# Side-chain swaps in a nanobody against avian dynein light chain

A glutamate on a helix of avian dynein light chain marks this binding site, forming the only salt bridge with the starting nanobody. Beside the helix, a strand offers its backbone for pairing. All structures and outcomes described here are computed predictions, plausible but not verified by experiment.

Target sequence: MGDQKAVIKDTDMSEEMQQEAVDCAILALEKYNVEKEIAALIKREFEKKYSPTWHCIVGRKFGSYVSHETKHFIFFLVRGVNILLFKAG

Starting nanobody: QVQLVESGGGLVRTGGSLRLSCAASGSLDNYKYLKWYRQAPGLQREWIATINIDGVDLYASSVEGRFTGSRENEETVYLYLNNLEPEDTAVYYCEVIVRSTGESYWGQGTQVTVSS

Here is the predicted structure of the unmutated complex.
Amino acid sequence: MGDQKAVIKDTDMSEEMQQEAVDCAILALEKYNVEKEIAALIKREFEKKYSPTWHCIVGRKFGSYVSHETKHFIFFLVRGVNILLFKAG
Amino acid sequence: QVQLVESGGGLVRTGGSLRLSCAASGSLDNYKYLKWYRQAPGLQREWIATINIDGVDLYASSVEGRFTGSRENEETVYLYLNNLEPEDTAVYYCEVIVRSTGESYWGQGTQVTVSS
Repeated sequence: MGDQKAVIKDTDMSEEMQQEAVDCAILALEKYNVEKEIAALIKREFEKKYSPTWHCIVGRKFGSYVSHETKHFIFFLVRGVNILLFKAG
Repeated sequence: QVQLVESGGGLVRTGGSLRLSCAASGSLDNYKYLKWYRQAPGLQREWIATINIDGVDLYASSVEGRFTGSRENEETVYLYLNNLEPEDTAVYYCEVIVRSTGESYWGQGTQVTVSS
């Protein structure tokens, strides 16, 4: 698969959690074309594994400024799409 | 005891390319991750890439599109450095994470110098 790489822009997650975020995003991108549906799948999967409450934003270009729980933040690019995923609340 | 040797560093001009090697003792299957870092004089060591033996390779945004990791055999991971800039001047290190124990081992580093 020529798409088996990701660019990590900023994170404080463990290596394993980063890998899970990237894997989950790839699955979501394979299943959905709509950014909101991609974000929803990623959020739900992370809430199943790591408990609520997670937030996910998916898009080609956006600004963000968020507060998050320590070790539960990642911002990354995969398949041309930027994904922000973090736990807060 | 894990033995790590980086090689392939050198002096290149801006826009040039190098291939770094990280040779780890035993088969690469013994490791979960092989990670690349660099350290410029007076700066903190910077993570630049993780080659995930079982999964997706990860890259720092500072090197995206220019650096590529490759597992071309069972013993050595390469890091291809393309379109080099003076800011890429640093000692480059590899770190391996042992699959069975989670222990981390480091090489001695290889110098990359990019001249204008």

Numbering is sequential along each chain and follows no antibody scheme. The glutamate, target Glu15, pairs with binder Lys35. Binder Asp57 and Tyr59 in CDR2, with framework Ser61, form backbone hydrogen bonds to the target strand at Gln4, Ala6 and Ile8. Each mutant is made from, and compared with, the best design so far, called the incumbent.

(1) The first mutant swaps binder Tyr33 to Trp, Asn52 to His, Gly55 to Glu and Tyr59 to Asn. Tyr33 touches target Glu15, Asn52 hydrogen-bonds to Gln19, Tyr59 lies along the strand, and Gly55 has no steady partner. On evaluation, this binder is predicted to bind far more weakly than the incumbent. No reliable pose emerges. Glu55 may be repelled by the acidic helix, but its effect is not isolated.

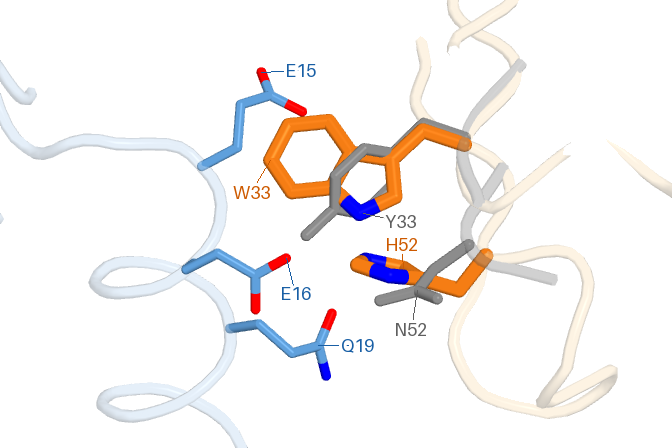
Tyr33 to Trp and Asn52 to His are overlaid on the earlier pose, with old side chains gray, new ones orange, and target Glu15, Glu16 and Gln19 blue. In every panel, a dashed line is a polar contact in that particular model; only those that persist from model to model count as bonds in the text.

(2) Binder Tyr33 to Val, Lys35 to Gly, Thr50 to Ser and Tyr59 to Phe come next. The first three residues meet target Glu15, Thr50 only faintly, while Tyr59 rests against Lys5. The computed verdict is strongly detrimental. The binder cannot be placed with confidence, plausibly because the smaller side chains strip Glu15 of its packing and its charge partner.

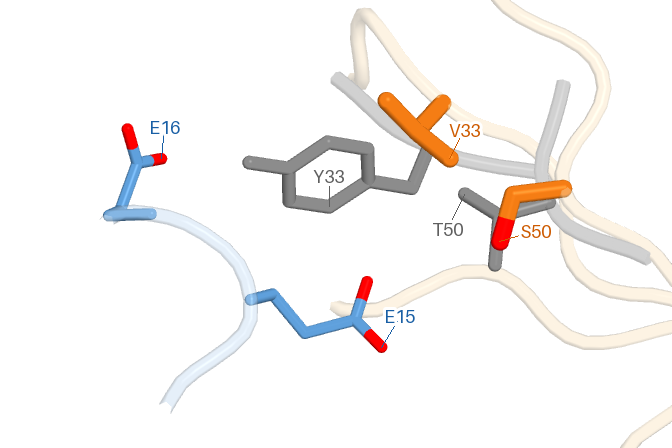
Tyr33 to Val and Thr50 to Ser are overlaid near target Glu15 and Glu16.

(3) This mutant pairs binder Leu58 to Phe with Tyr59 to Lys. Leu58 sits against target Ile8 and Val22, and Tyr59 against Lys5. The mutant shows much poorer predicted binding. Its contacts are unresolved, though the ring may crowd the hydrophobic patch and the lysine may repel target Lys5.

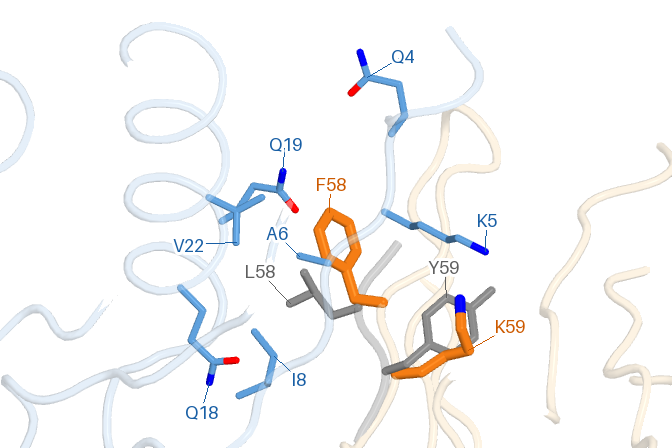
Leu58 to Phe and Tyr59 to Lys are superimposed beside target Lys5, Ile8 and Val22.

(4) Binder Asn52 to Arg accompanies Gly55 to Ser. Asn52 hydrogen-bonds to target Gln19, whereas Gly55 makes no lasting contact. In the modelled complex, this mutant binds more favorably than the incumbent and replaces it. Arg52 keeps the Gln19 bond and adds a salt bridge to target Asp23, to which Ser55 also hydrogen-bonds. Framework Phe67 and Thr68 gain bonds to target Lys5, although binder residues 56 to 58 each lose a contact. Engaging the previously unused aspartate probably outweighs those losses.

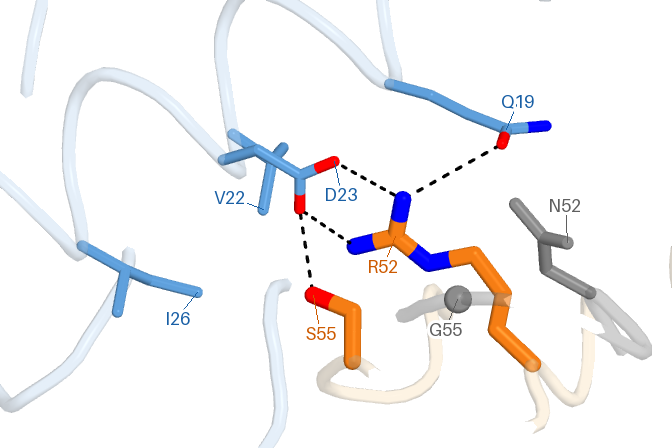
Asn52 to Arg and Gly55 to Ser appear with target Gln19 and Asp23.

(5) The binder swaps are Tyr33 to Ser, Val56 to Ala, Asp57 to Glu and Tyr59 to Gln. Tyr33 now touches target Gln19, Val56 touches Gln4 and Ile26, and the other two pair with the strand. The change seems to help predicted binding greatly, and all four swaps are carried forward. Ser33 has no steady contact, but the Ala56 backbone bonds to target Gln19 and Asp23. Glu57 restores a backbone bond to Gln4, Gln59 preserves the strand pairing, and Leu58 regains Ile8. Binder Arg52 trades Asp23 for Glu15, while some framework packing is lost. The smaller alanine may let the loop settle closer to the helix, though no swap can take sole credit.

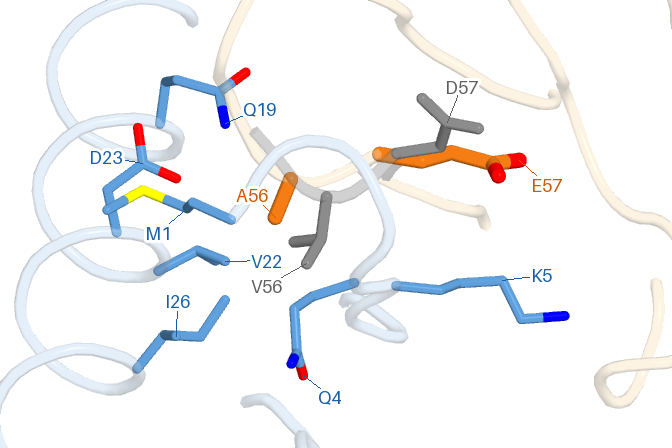
Val56 to Ala and Asp57 to Glu appear with target Gln4, Lys5, Gln19 and Asp23.

(6) Binder Arg52 to Asn is combined with Leu58 to Phe. Arg52 forms a salt bridge with target Glu15, and Leu58 nestles among Ile8, Gln18, Gln19 and Val22. Once evaluated, this binder is expected to bind far more weakly than the incumbent. It has no dependable pose, and either the lost charge or the bulky ring could be responsible.

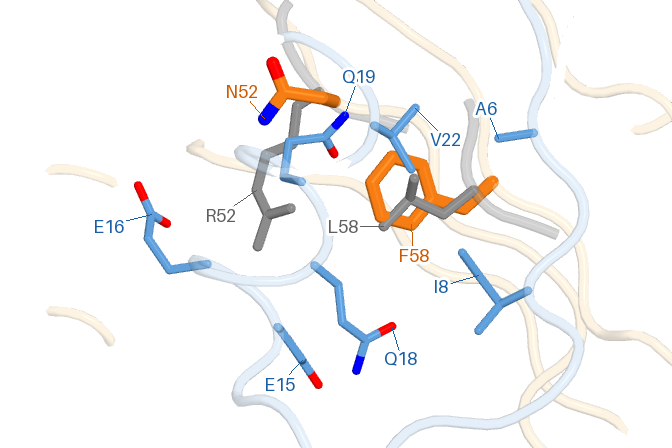
Leu58 to Phe and Arg52 to Asn are overlaid near target Ile8, Glu15, Gln19 and Val22.

(7) This mutant swaps binder Ser55 to Leu and Glu57 to Asp. Ser55 hydrogen-bonds to target Asp23, while Glu57 pairs with the strand and leans on Lys5. The predicted effect is strongly detrimental. The model leaves the placement uncertain. Leucine has no hydroxyl to offer Asp23, and the shorter aspartate may reach Lys5 less well.

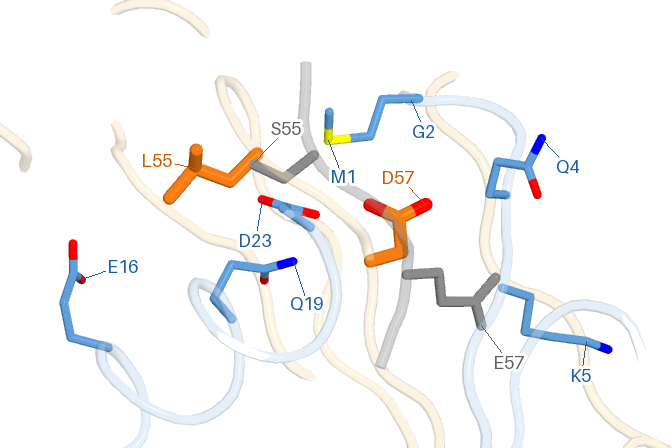
Ser55 to Leu and Glu57 to Asp are superimposed beside target Lys5, Gln19 and Asp23.

(8) Binder Lys32 to Arg, Arg52 to Lys, Ser55 to Tyr and Leu58 to Met are made together. Lys32 grazes target Glu16, Arg52 pairs with Glu15, Ser55 bonds to Asp23, and Leu58 lies between strand and helix. The mutant shows far poorer computed binding. No clear pose is found. Tyrosine is the least conservative swap and may not fit against the helix, but the others could also contribute.

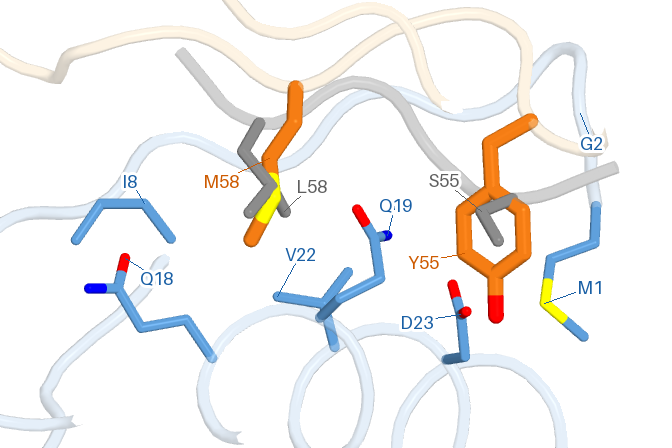
Ser55 to Tyr and Leu58 to Met are overlaid near target Ile8, Gln19, Val22 and Asp23.

(9) Binder Lys35 to Thr and Leu58 to Arg alter a salt-bridge partner of target Glu15 and the side chain against Ile8 and Val22. In the modelled complex, this mutant binds far less favorably than the incumbent. Its geometry is undetermined. It probably removes a charge where one is useful and adds one where burial is costly.

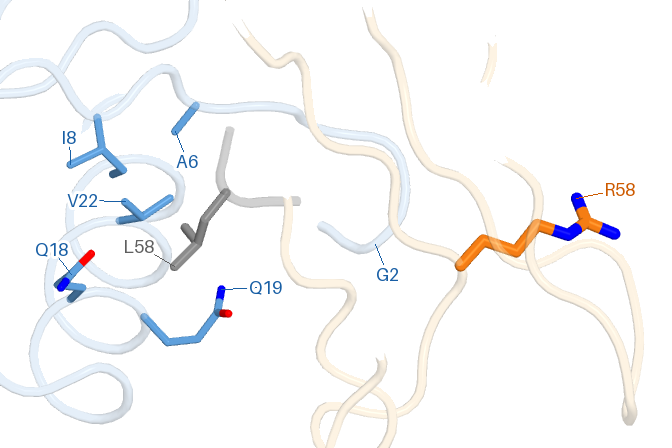
Leu58 to Arg is overlaid among target Ile8, Gln18, Gln19 and Val22.

(10) Binder Arg52 to Asn, Ser55 to Gly, Ala56 to Val and Gln59 to Tyr restore starting residues. The first three positions contact the target helix at Glu15, Gln19 and Asp23, and Gln59 follows the strand. The change seems to hurt predicted binding severely. No trustworthy pose remains, perhaps because the polar links to the helix are weakened together.

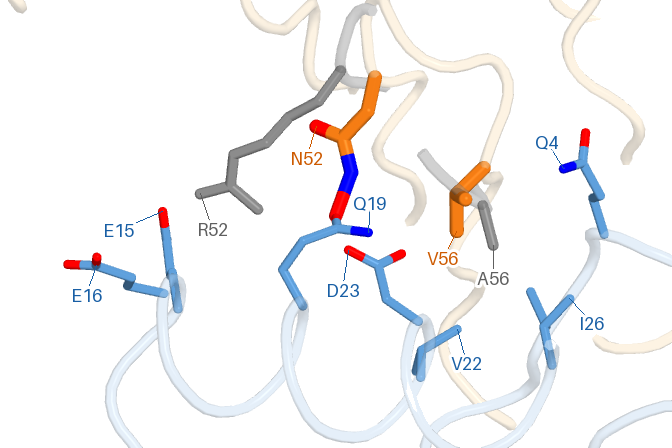
Ala56 to Val and Arg52 to Asn appear with target Gln4, Glu15, Gln19 and Asp23.

(11) Binder Ala56 to Arg is paired with Leu58 to Val. Ala56 touches target Gln4 and bonds to the helix through its backbone, while Leu58 reaches Ile8 and Val22. Evaluation predicts much weaker binding than the incumbent's. The new contacts cannot be assigned, but arginine may be too large for its position and valine too short.

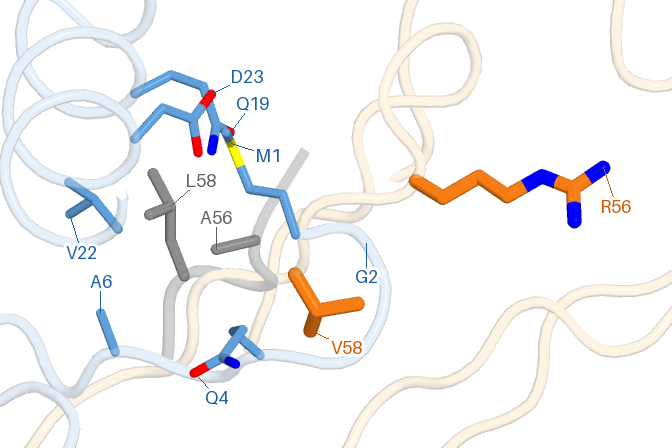
Ala56 to Arg and Leu58 to Val are superimposed beside target Gln4, Gln19, Val22 and Asp23.

(12) This mutant swaps binder Ala56 to Phe and Gln59 to Ile. The Ala56 backbone bonds to target Gln19 and Asp23, and Gln59 rests on Lys5 while pairing with Ala6 and Ile8. The model's verdict is strongly detrimental. The binder finds no convincing position, possibly because the ring holds the loop away from the helix.

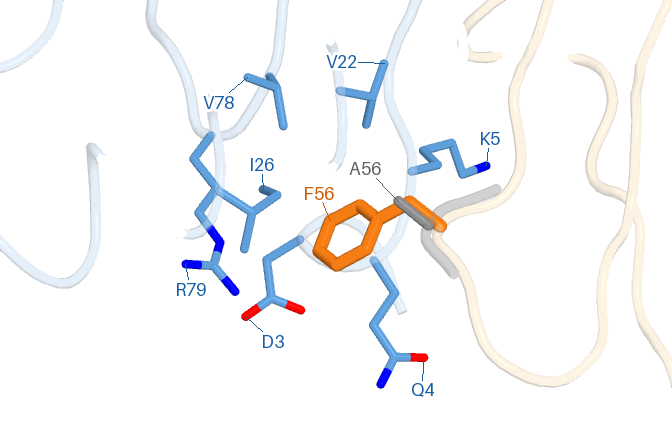
Ala56 to Phe appears with target Gln4, Val22, Ile26, Val78 and Arg79.

(13) Binder Asp54 to Pro accompanies Glu57 to His. Asp54 only brushes target Met1 and Gly2, whereas Glu57 pairs with Gln4 and Ala6 and touches Lys5. The mutant shows much poorer modelled binding. Its pose is uncertain. Proline may distort the loop, and histidine gives up a negative charge beside target Lys5.

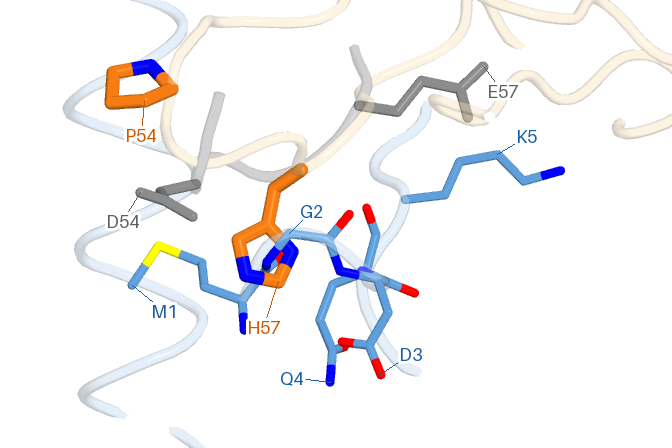
Glu57 to His and Asp54 to Pro are overlaid near target Met1 through Lys5.

(14) The binder swaps are Asp54 to Thr and Leu58 to Ser. Asp54 skims the target's N terminus, and Leu58 covers Ile8 and Val22. In the computed complex, this mutant binds much less favorably than the incumbent. No firm interface is predicted, and a small polar serine would probably leave the hydrophobic patch unfilled.

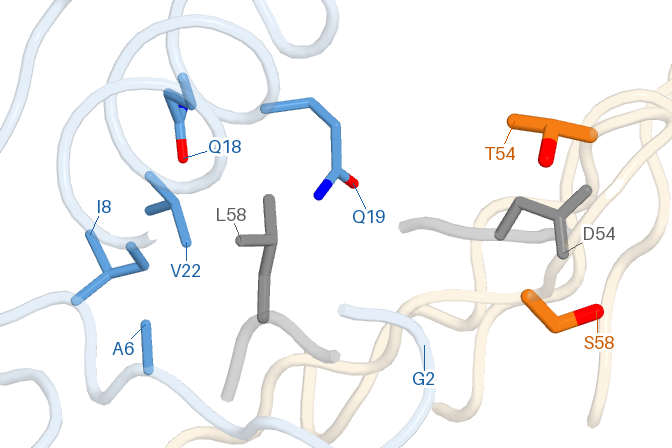
Leu58 to Ser and Asp54 to Thr are superimposed beside target Gly2, Ile8 and Val22.

(15) Binder Asp54 to Leu is combined with Ala56 to Val. Asp54 makes little contact, while Ala56 meets target Gln4, Gln19 and Asp23. The change seems to hurt greatly in the prediction. The arrangement is unresolved. Branched valine may obstruct the backbone's approach to the helix, although losing Asp54 could also matter.

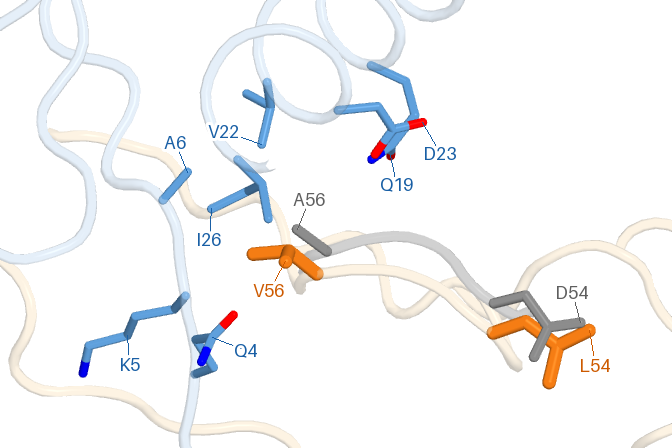
Ala56 to Val and Asp54 to Leu appear with target Gln4, Gln19, Asp23 and Ile26.

(16) This mutant swaps binder Lys35 to Asn and Ala56 to Leu. Lys35 pairs with target Glu15, and Ala56 bonds to Gln19 and Asp23. On evaluation, its predicted binding is far weaker than the incumbent's. It cannot be reliably positioned, and lost charge and added bulk may disturb two helix contacts at once.

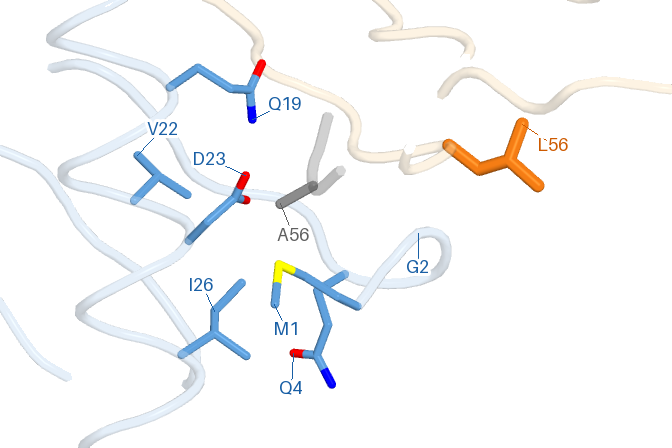
Ala56 to Leu is overlaid near target Gln4, Gln19, Val22 and Asp23.

(17) Binder Asp29 to Ser accompanies Lys35 to Arg. Asp29 has no steady target contact, while Lys35 lies against target Glu15 in a salt bridge. The computed verdict is beneficial, and this mutant becomes the incumbent. Arg35 keeps the bridge, binder Thr50 now supplies packing against Glu15, and Ser29 stays out of contact. Arginine's broad guanidinium group may suit the carboxylate better, though removing a negative charge from the binder could also help.

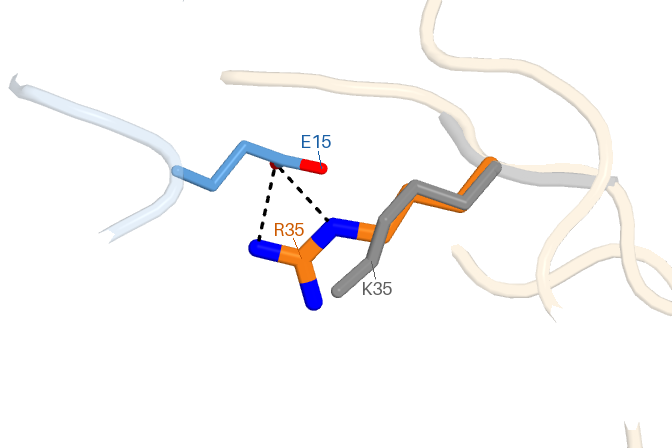
Lys35 to Arg appears with target Glu15.

(18) Binder Ser55 to Gly and Ala56 to Val alter two residues that contact target Gln19 and Asp23. The mutant shows far poorer predicted binding. Gly55 merely grazes target Gln4, and Val56 rests on Gln4 and Ile26 without the backbone bonds to the helix. Binder Arg52 shifts from Glu15 and Glu16 to Asp23, and Thr50 loses Glu15. This suggests that Ser55 and Ala56 together seat the loop on the helix.

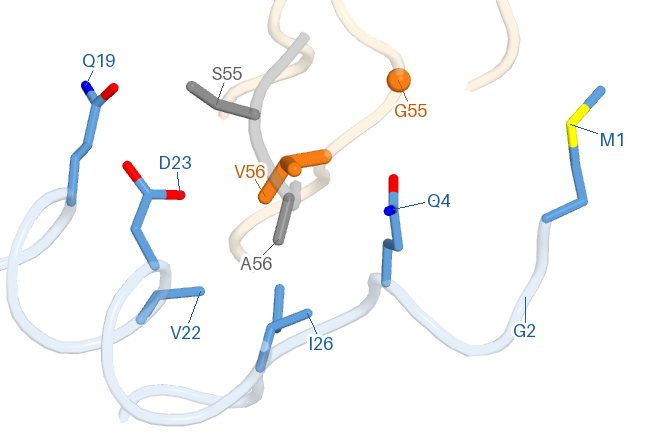
Ala56 to Val and Ser55 to Gly appear with target Gln4, Gln19, Asp23 and Ile26.

The best design overall is mutant 17, which also carries the swaps of mutants 4 and 5. Its interface is modelled with confidence, and it is predicted to bind far better than the starting nanobody.

Final sequence: QVQLVESGGGLVRTGGSLRLSCAASGSLSNYKSLRWYRQAPGLQREWIATIRIDSAELQASSVEGRFTGSRENEETVYLYLNNLEPEDTAVYYCEVIVRSTGESYWGQGTQVTVSS

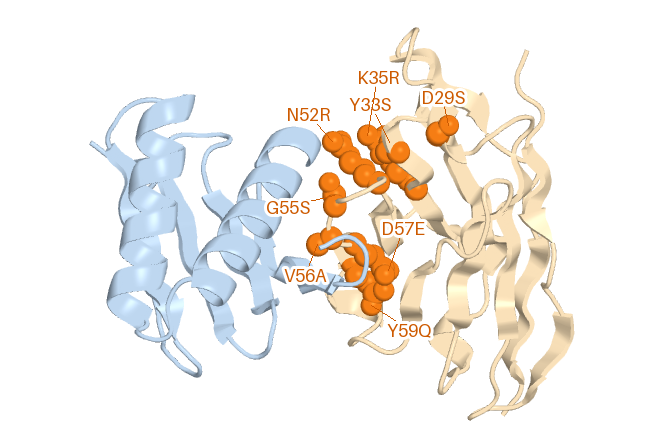
The whole final complex shows the target in pale blue, the binder in pale orange, and side chains that differ from the start as orange spheres.

The predictions favor a binder that grips both strand and helix. Binder Glu57, Gln59 and Ser61 pair with the target strand through their backbones, supported by Trp47 on target Ile8 and by Phe67 and Thr68 at Lys5. Between strand and helix, position 58 favors leucine. On the helix, the preferred arrangement is arginine at 35 and 52, with Thr50, around target Glu15, with Arg52 also reaching Glu16. Small residues, Ser55 and Ala56, supply hydrogen bonds to target Gln19 and Asp23.

The predictions disfavor losing the positive charge at 35, replacing Arg52, Ser55 or Leu58, and putting anything larger than alanine at 56. Every mutant combines several swaps, so these preferences for single positions remain inferences.